# Fitting an antibody to a helix-turn-helix regulator

A lysine stands on one helix of the target, its long side chain offering both a greasy stem and a charged tip among largely nonpolar neighbours. The target is a helix-turn-helix transcriptional regulator from Alphaproteobacteria, possibly one domain of it, and the binder is an antibody Fv. Every structure and change in binding here comes from a computer model's assessment of the interface, not from measurement.

Target: MPKVADTSEHERDLGKLGDAIRARRQALKVSQEALADAAGINRTHMGEVERGKRNISFMSIVKIATAMDAKASDIIAEAGL

Starting antibody: VH: QVQLQESGPGLVKPSETLSLTCTVSGFSVASSYVHWVRQAPGKGLEWLGVIFIDGFAKYNTPFTSRLTISVDTSKNQFSLKLSSVTAADTAVYYCARRGLLSLDHWGQGTLVTVSS VL: EIVLTQSPDFQSVTPKEKVTITCRASQSVEHLLHWYQQKPDQSPKLLIKHASTLESGIPSRFSGSGSGTDFTLTINSLEAEDAATYYCQQGHSYPYTFGQGTKLEIK

This is the structural model for those sequences.
Amino acid sequence: MPKVADTSEHERDLGKLGDAIRARRQALKVSQEALADAAGINRTHMGEVERGKRNISFMSIVKIATAMDAKASDIIAEAGL
Amino acid sequence: QVQLQESGPGLVKPSETLSLTCTVSGFSVASSYVHWVRQAPGKGLEWLGVIFIDGFAKYNTPFTSRLTISVDTSKNQFSLKLSSVTAADTAVYYCARRGLLSLDHWGQGTLVTVSS
Amino acid sequence: EIVLTQSPDFQSVTPKEKVTITCRASQSVEHLLHWYQQKPDQSPKLLIKHASTLESGIPSRFSGSGSGTDFTLTINSLEAEDAATYYCQQGHSYPYTFGQGTKLEIK
């Protein structure tokens, strides 16, 4: 059975990414709904992303970062990934 | 230096398609949201739409059937097409970059007149 | 869609006076309310973003305040170069909308 241990690591990584996104959004004083609209992503997904409960695609990370005038690479670095 | 410049024909005949380009420099089209706004002579500003980096667009409701906004990443250009124009579409057309959730850089605008 | 109503539509003002322009939104736009200045034959220029943050290069006599539905642009000591039309714009929800504009003239 390959890669059984990766599930808990993936949940931690998604949580770190969500924390980095939330930190930037909160510094901008923008609601999750307003950021989702600005990024062109589903409004209900933003809360899940920030809590690390959604396996976010790379394109969605780029959309969110771009909406905050940031690079996806910067968000990923801030997440410690 | 962030710059945007609109270009296209200044005169378009009724019922035809208005076609504009927005050439940008100082930022990547793949890492920015560009919006289109117009202003009829002597009137206020009217938001037309935005294109997202995944190729989907949102349009202001009156334009959903006539408006197409697109991007060409190889040319560093955004495009706007408005079909079936009438005299009511005579306006200065602007492209603007959205940075930090506001329209922080605007092109100089290009006047398009719809006339026979 | 969110309607923005500015007041006044027009104001003629003496230099050095304080000017206040208001913008009322039909529903909350949180802090995502922006102010633009447009001089004749020019494109709009961002003055204030996020209700109260002054854009780089804009004179400190400009300020903004408010949140939710009620917003104010203030020019504390009007200069002749401030003759322009001022627009508020909400960036909270698509479609983005603008106020109808406030034209300031200098006496």

Numbering runs sequentially along each chain, and antibody residues are marked heavy or light. Each variant is built on, and compared with, the running best, initially the starting antibody.

## 1. Light E30N

Light Glu30, in CDR-L1, hydrogen-bonds to target Ser31. With asparagine, predicted binding is essentially unchanged, and glutamate stays. The shorter amide only grazes Ser31, suggesting that this bond contributes little.

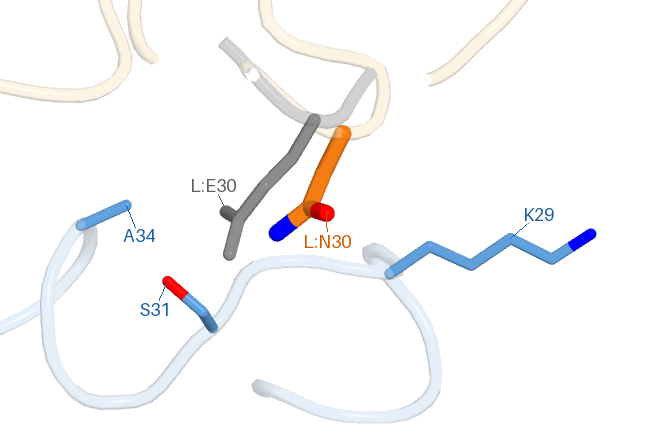
Light E30N near target Lys29, Ser31 and Ala34, with the old side chain gray, the new one orange and the target's residues blue. These views use one predicted model apiece and draw its polar contacts as dashes; the text goes by what most predictions agree on, which may be fewer bonds.

## 2. Heavy D54Q/L100A

Heavy Asp54, in CDR-H2, touches target Met59 and forms a salt bridge with that lysine, Lys63. Heavy Leu100, in CDR-H3, rests against target Leu28, Met68 and Asp69. The predicted effect is strongly negative, and both swaps are dropped. The model finds no reliable placement for the antibody. Lost charge pairing, lost hydrophobic bulk or both could be responsible.

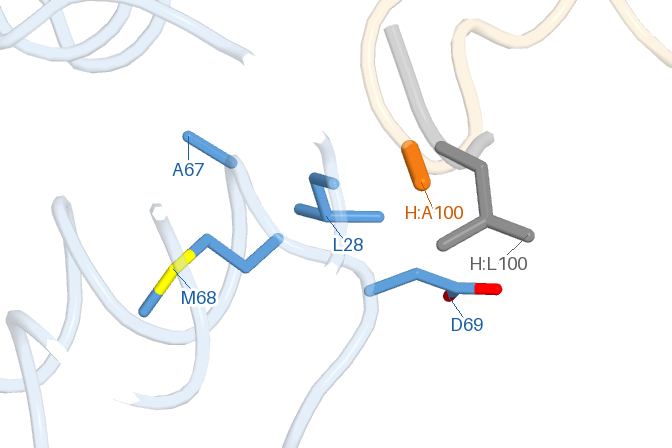
Heavy L100A with target Leu28, Ala67, Met68 and Asp69.

## 3. Heavy L101F

Heavy Leu101, in CDR-H3, touches target Val30. Phenylalanine improves predicted binding, and this variant becomes the running best. The ring keeps Val30 and reaches target Leu35 and Ala38, probably filling this hydrophobic patch more completely. Nearby, heavy Arg98 moves its hydrogen bond from the backbone of target Ala38 to that of Ala67.

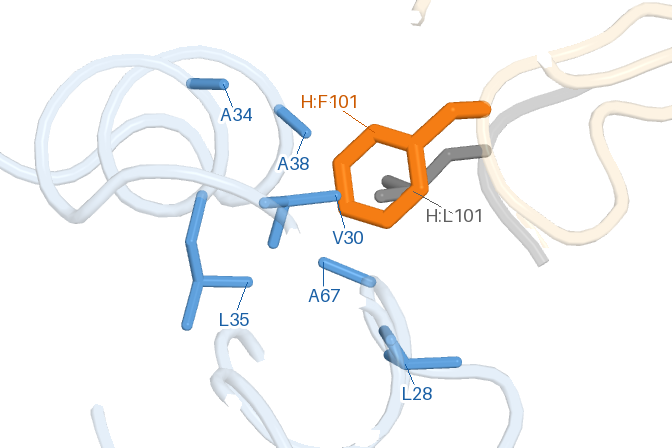
Heavy L101F with target Val30, Leu35 and Ala38.

## 4. Heavy D54Y/L100I

Tyrosine replaces heavy Asp54, the partner of target Lys63, while isoleucine replaces heavy Leu100 against target Leu28, Met68 and Asp69. Predicted binding is greatly reduced, so the running best stands. No dependable structure emerges. A bulky neutral ring cannot make the salt bridge, and isoleucine's earlier branching may fit poorly, but the two effects cannot be separated.

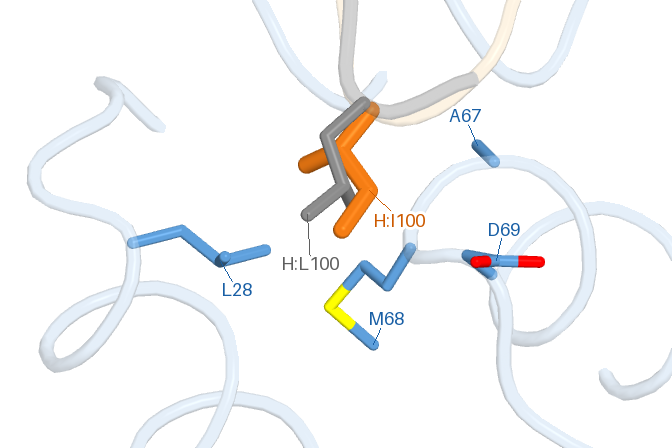
Heavy L100I with target Leu28, Ala67, Met68 and Asp69.

## 5. Heavy A30S

Heavy Ala30, in CDR-H1, has no consistent contact with the target. The predicted effect of serine is roughly neutral, and alanine remains. The added hydroxyl finds no lasting partner on the target either, which likely explains the indifference.

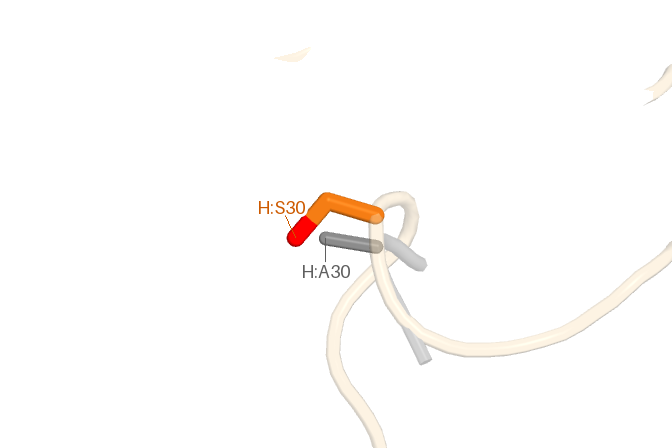
Heavy A30S, with no target residue near enough to draw.

## 6. Heavy D54G

This swap removes the side chain of heavy Asp54, which lies against target Met59 and Lys63. Predicted binding is reduced, and aspartate is retained. Glycine makes no stable contact, and neighbouring heavy Ile53 also loses touch with Lys63. The salt bridge probably matters, although glycine's flexibility may also loosen the loop.

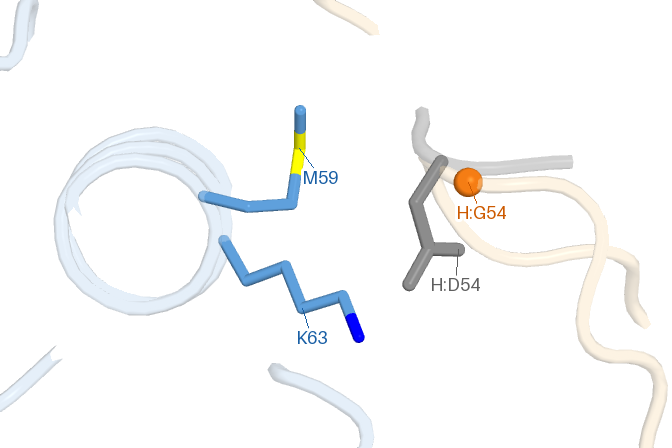
Heavy D54G with target Met59 and Lys63.

## 7. Light S93D

Light Ser93, in CDR-L3, hydrogen-bonds to target Arg43. Aspartate has a large negative predicted effect and is discarded. It forms a salt bridge with Arg43 but also sits close to target Asp37, which loses its hydrogen bond to the backbone of light Tyr94. Repulsion between the acids plausibly outweighs the new attraction: a charge must suit all its neighbours.

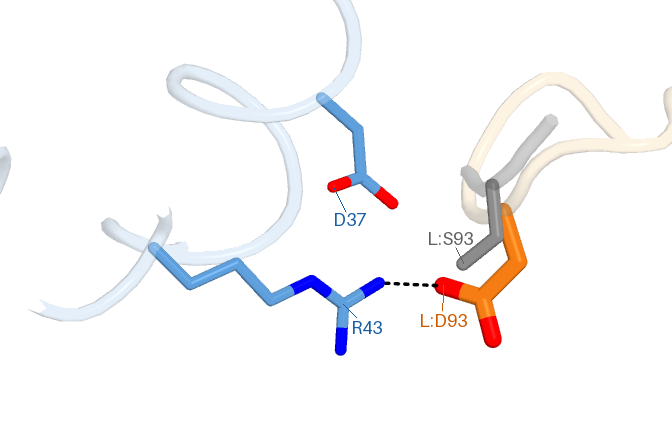
Light S93D with target Asp37 and Arg43.

## 8. Light Y94W

Light Tyr94, in CDR-L3, lies against target Asp37 and Ala38 and hydrogen-bonds with both. Tryptophan leaves predicted binding about unchanged and is not adopted. Its contacts centre on Asp37, while heavy-chain contacts are both gained and lost. A larger ring apparently offers no net advantage.

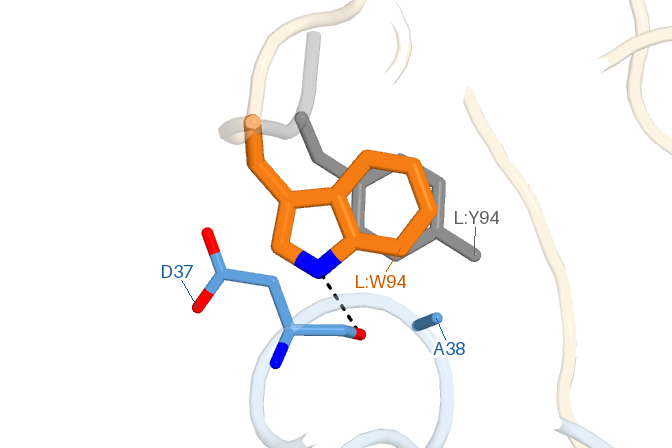
Light Y94W with target Asp37 and Ala38.

## 9. Heavy F101P

Heavy Phe101 covers target Val30, Leu35 and Ala38. With proline, predicted binding is sharply reduced, and phenylalanine stays. The complex cannot be modelled with confidence. Proline has less reach and restricts the backbone, so it may both uncover the patch and distort CDR-H3.

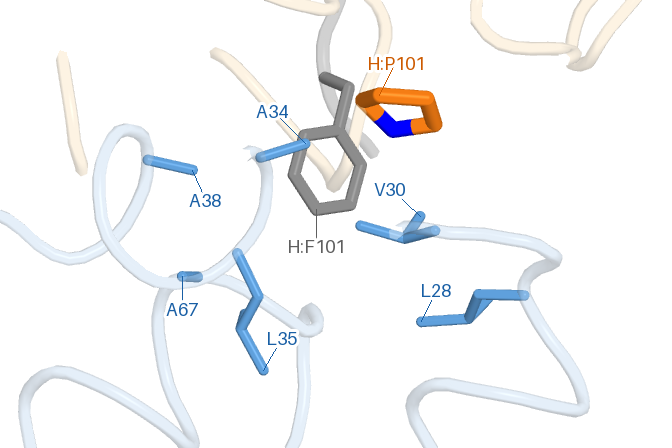
Heavy F101P with target Val30, Leu35 and Ala38.

## 10. Heavy F101I

Isoleucine now replaces heavy Phe101 over the same hydrophobic patch. The predicted effect is strongly negative, and the swap is dropped. There is no trustworthy structure to inspect, but hydrophobicity alone seems insufficient. Leucine, proline and isoleucine all trail phenylalanine, suggesting that the ring's size and shape matter.

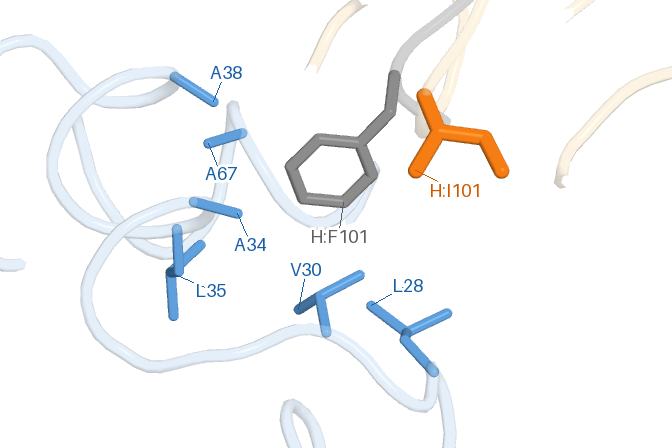
Heavy F101I laid onto the earlier design's pose, with target Val30, Leu35 and Ala38.

## 11. Heavy R98G

Heavy Arg98, in CDR-H3, leans on target Ala67 and hydrogen-bonds to its backbone. Glycine reduces predicted binding, so arginine remains. Those contacts vanish and nothing replaces them. Arginine's length probably lets it reach backbone oxygens, making it useful even without an acidic partner.

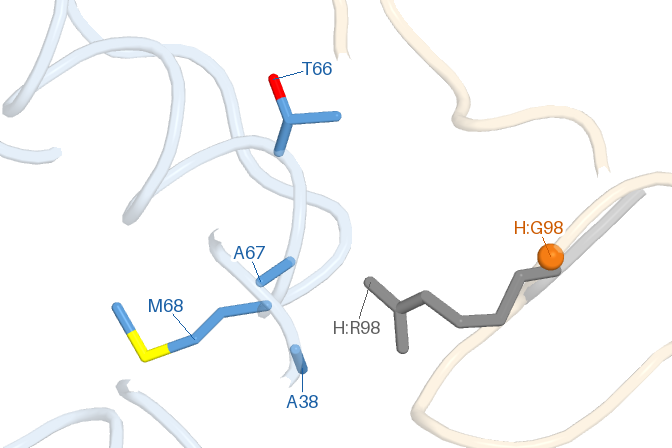
Heavy R98G with target Ala38, Thr66, Ala67 and Met68.

## 12. Heavy S32N/F101I

Heavy Ser32, in CDR-H1, just brushes target Thr66, while heavy Phe101 meets target Val30, Leu35 and Ala38. Predicted binding is greatly reduced, and neither swap is kept. The antibody's placement is uncertain. Heavy F101I causes a large drop by itself, so it could account for this one, leaving the effect of heavy S32N unknown.

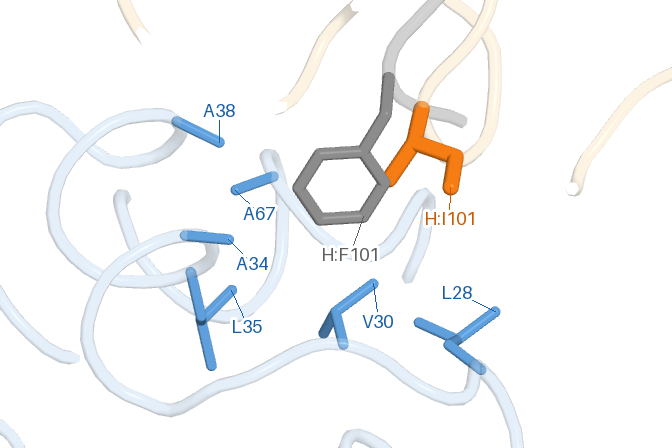
Heavy F101I with target Val30, Leu35 and Ala38.

## 13. Heavy Y33I/I53V

Heavy Tyr33, in CDR-H1, touches target Ala39, Thr66 and Ala67 and hydrogen-bonds to the Lys63 backbone. Heavy Ile53, in CDR-H2, touches target Val62, Lys63 and Thr66. Predicted binding is nearly unchanged, and the running best holds. Heavy Ile33 keeps only Thr66, and heavy Val53 keeps Lys63 and Thr66. The contacts do not explain why these losses cost so little.

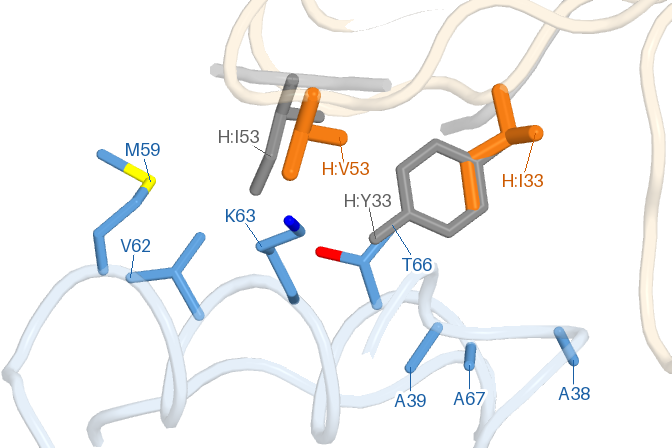
Heavy Y33I/I53V with target Ala39, Val62, Lys63, Thr66 and Ala67.

## 14. Light H31N/Y94R

Light His31, in CDR-L1, makes no regular target contact, whereas light Tyr94 engages target Asp37 and Ala38. The predicted effect is positive, and both swaps enter the running best. Light Arg94 forms a salt bridge and hydrogen bonds with Asp37, which also gains a hydrogen bond from light Tyr96. Light Asn31 merely skims target Lys29. Charge pairing is the likelier explanation, but neither swap is tested alone.

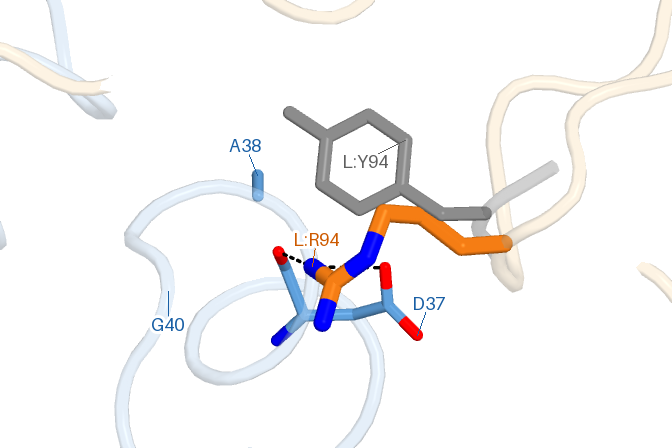
Light Y94R with target Asp37, Ala38 and Gly40.

## 15. Light Y96K

Light Tyr96, in CDR-L3, now hydrogen-bonds to target Asp37. With lysine, predicted binding is practically unchanged, so tyrosine stays. Lysine makes a salt bridge to Asp37, while heavy Leu100 loses contact with target Asp69. Another positive charge may add little where light Arg94 already pairs with the acid.

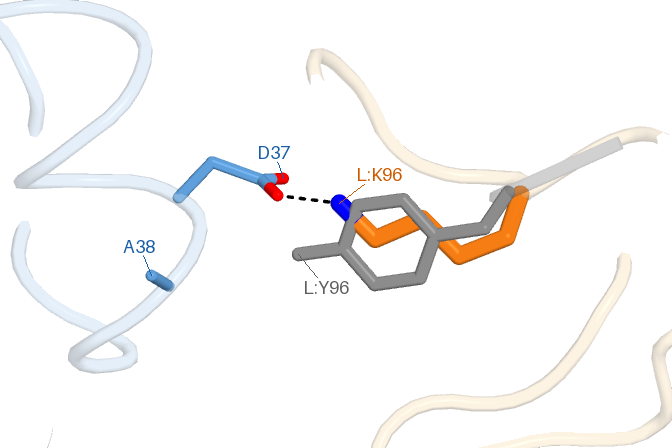
Light Y96K with target Asp37 and Ala38.

## 16. Light S93F

In the running best, light Ser93 makes only glancing contact with target Asp37 and Arg43. Phenylalanine has a negative predicted effect and is set aside. The ring presses against target Glu33, Asp37 and Arg43, possibly shielding their charges from water without compensation. Since aspartate also fares worse, small, neutral serine seems better suited to these mixed charges.

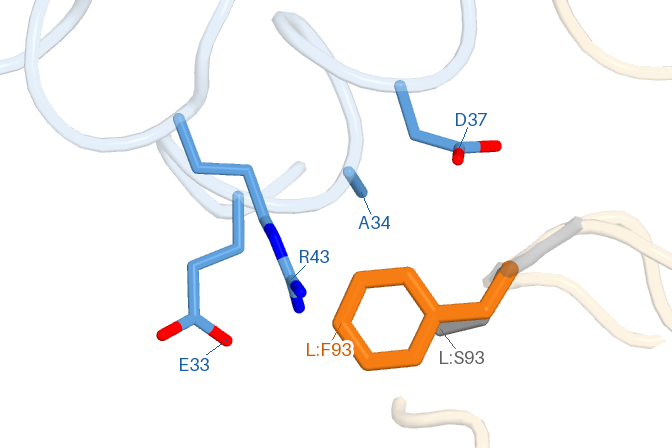
Light S93F with target Glu33, Ala34, Asp37 and Arg43.

## 17. Heavy G99R

Heavy Gly99, in CDR-H3, has no persistent contact with the target. Predicted binding is improved by arginine, which is carried forward. The new side chain lies against target Asp69 and forms a salt bridge, the probable source of the gain. Elsewhere, light His92 picks up target Ala34, and light Tyr96 loses its bond to the side chain of target Asp37.

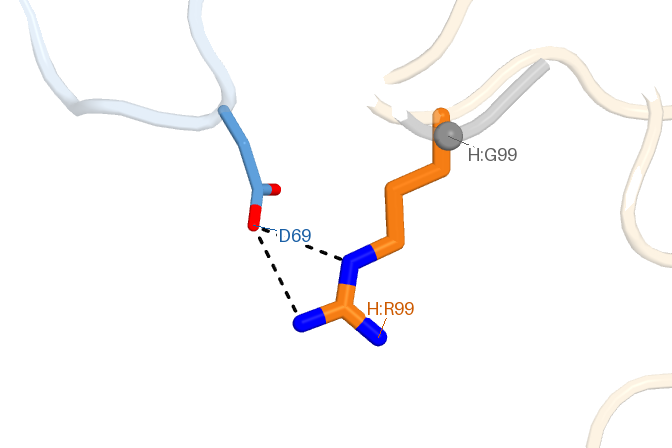
Heavy G99R with target Asp69.

## 18. Heavy I53V/light H92F

Heavy Ile53 touches target Val62 and Lys63, and light His92, in CDR-L3, touches target Ala34. The predicted effect is close to neutral, and neither swap is retained. Heavy Val53 adds target Thr66, and light Phe92 adds target Glu33. However, light Glu30 approaches the like charge of Glu33, and light Leu32 loses target Val30, so gains and losses may cancel.

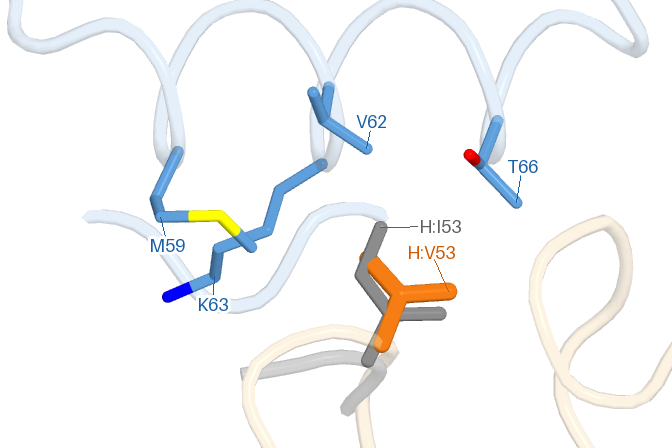
Heavy I53V with target Met59, Val62, Lys63 and Thr66.

## What this target wants

The overall best is variant 17, carrying heavy G99R/L101F and light H31N/Y94R. Its predicted binding is greatly improved over the start, and its interface is modelled confidently.

Final antibody: VH: QVQLQESGPGLVKPSETLSLTCTVSGFSVASSYVHWVRQAPGKGLEWLGVIFIDGFAKYNTPFTSRLTISVDTSKNQFSLKLSSVTAADTAVYYCARRRLFSLDHWGQGTLVTVSS VL: EIVLTQSPDFQSVTPKEKVTITCRASQSVENLLHWYQQKPDQSPKLLIKHASTLESGIPSRFSGSGSGTDFTLTINSLEAEDAATYYCQQGHSRPYTFGQGTKLEIK

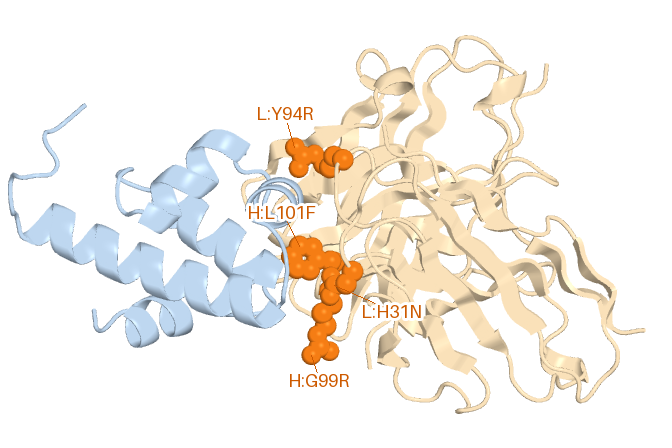
The whole final complex, with the target pale blue, the antibody pale orange and side chains that differ from the start as orange spheres.

The predictions favor a hydrophobic centre flanked by matched charges. Phenylalanine at heavy 101 covers target Val30, Leu35 and Ala38. Heavy Leu100 meets target Leu28 and Met68, though its contribution is never isolated. Around them, heavy Asp54 pairs with target Lys63, heavy Arg99 pairs with target Asp69, and heavy Arg98 reaches the target backbone. Light Arg94, favored together with light Asn31, hydrogen-bonds to target Asp37, although its salt bridge is not seen in the final model.

The predictions disfavor proline or isoleucine at heavy 101, glycine at heavy 54 or 98, and an acid or bulky ring at light 93. They tolerate the swaps tried at heavy 30, 33 and 53 and light 30, 92 and 96. Added contacts appear to help only when their shape and charge suit the surrounding target surface.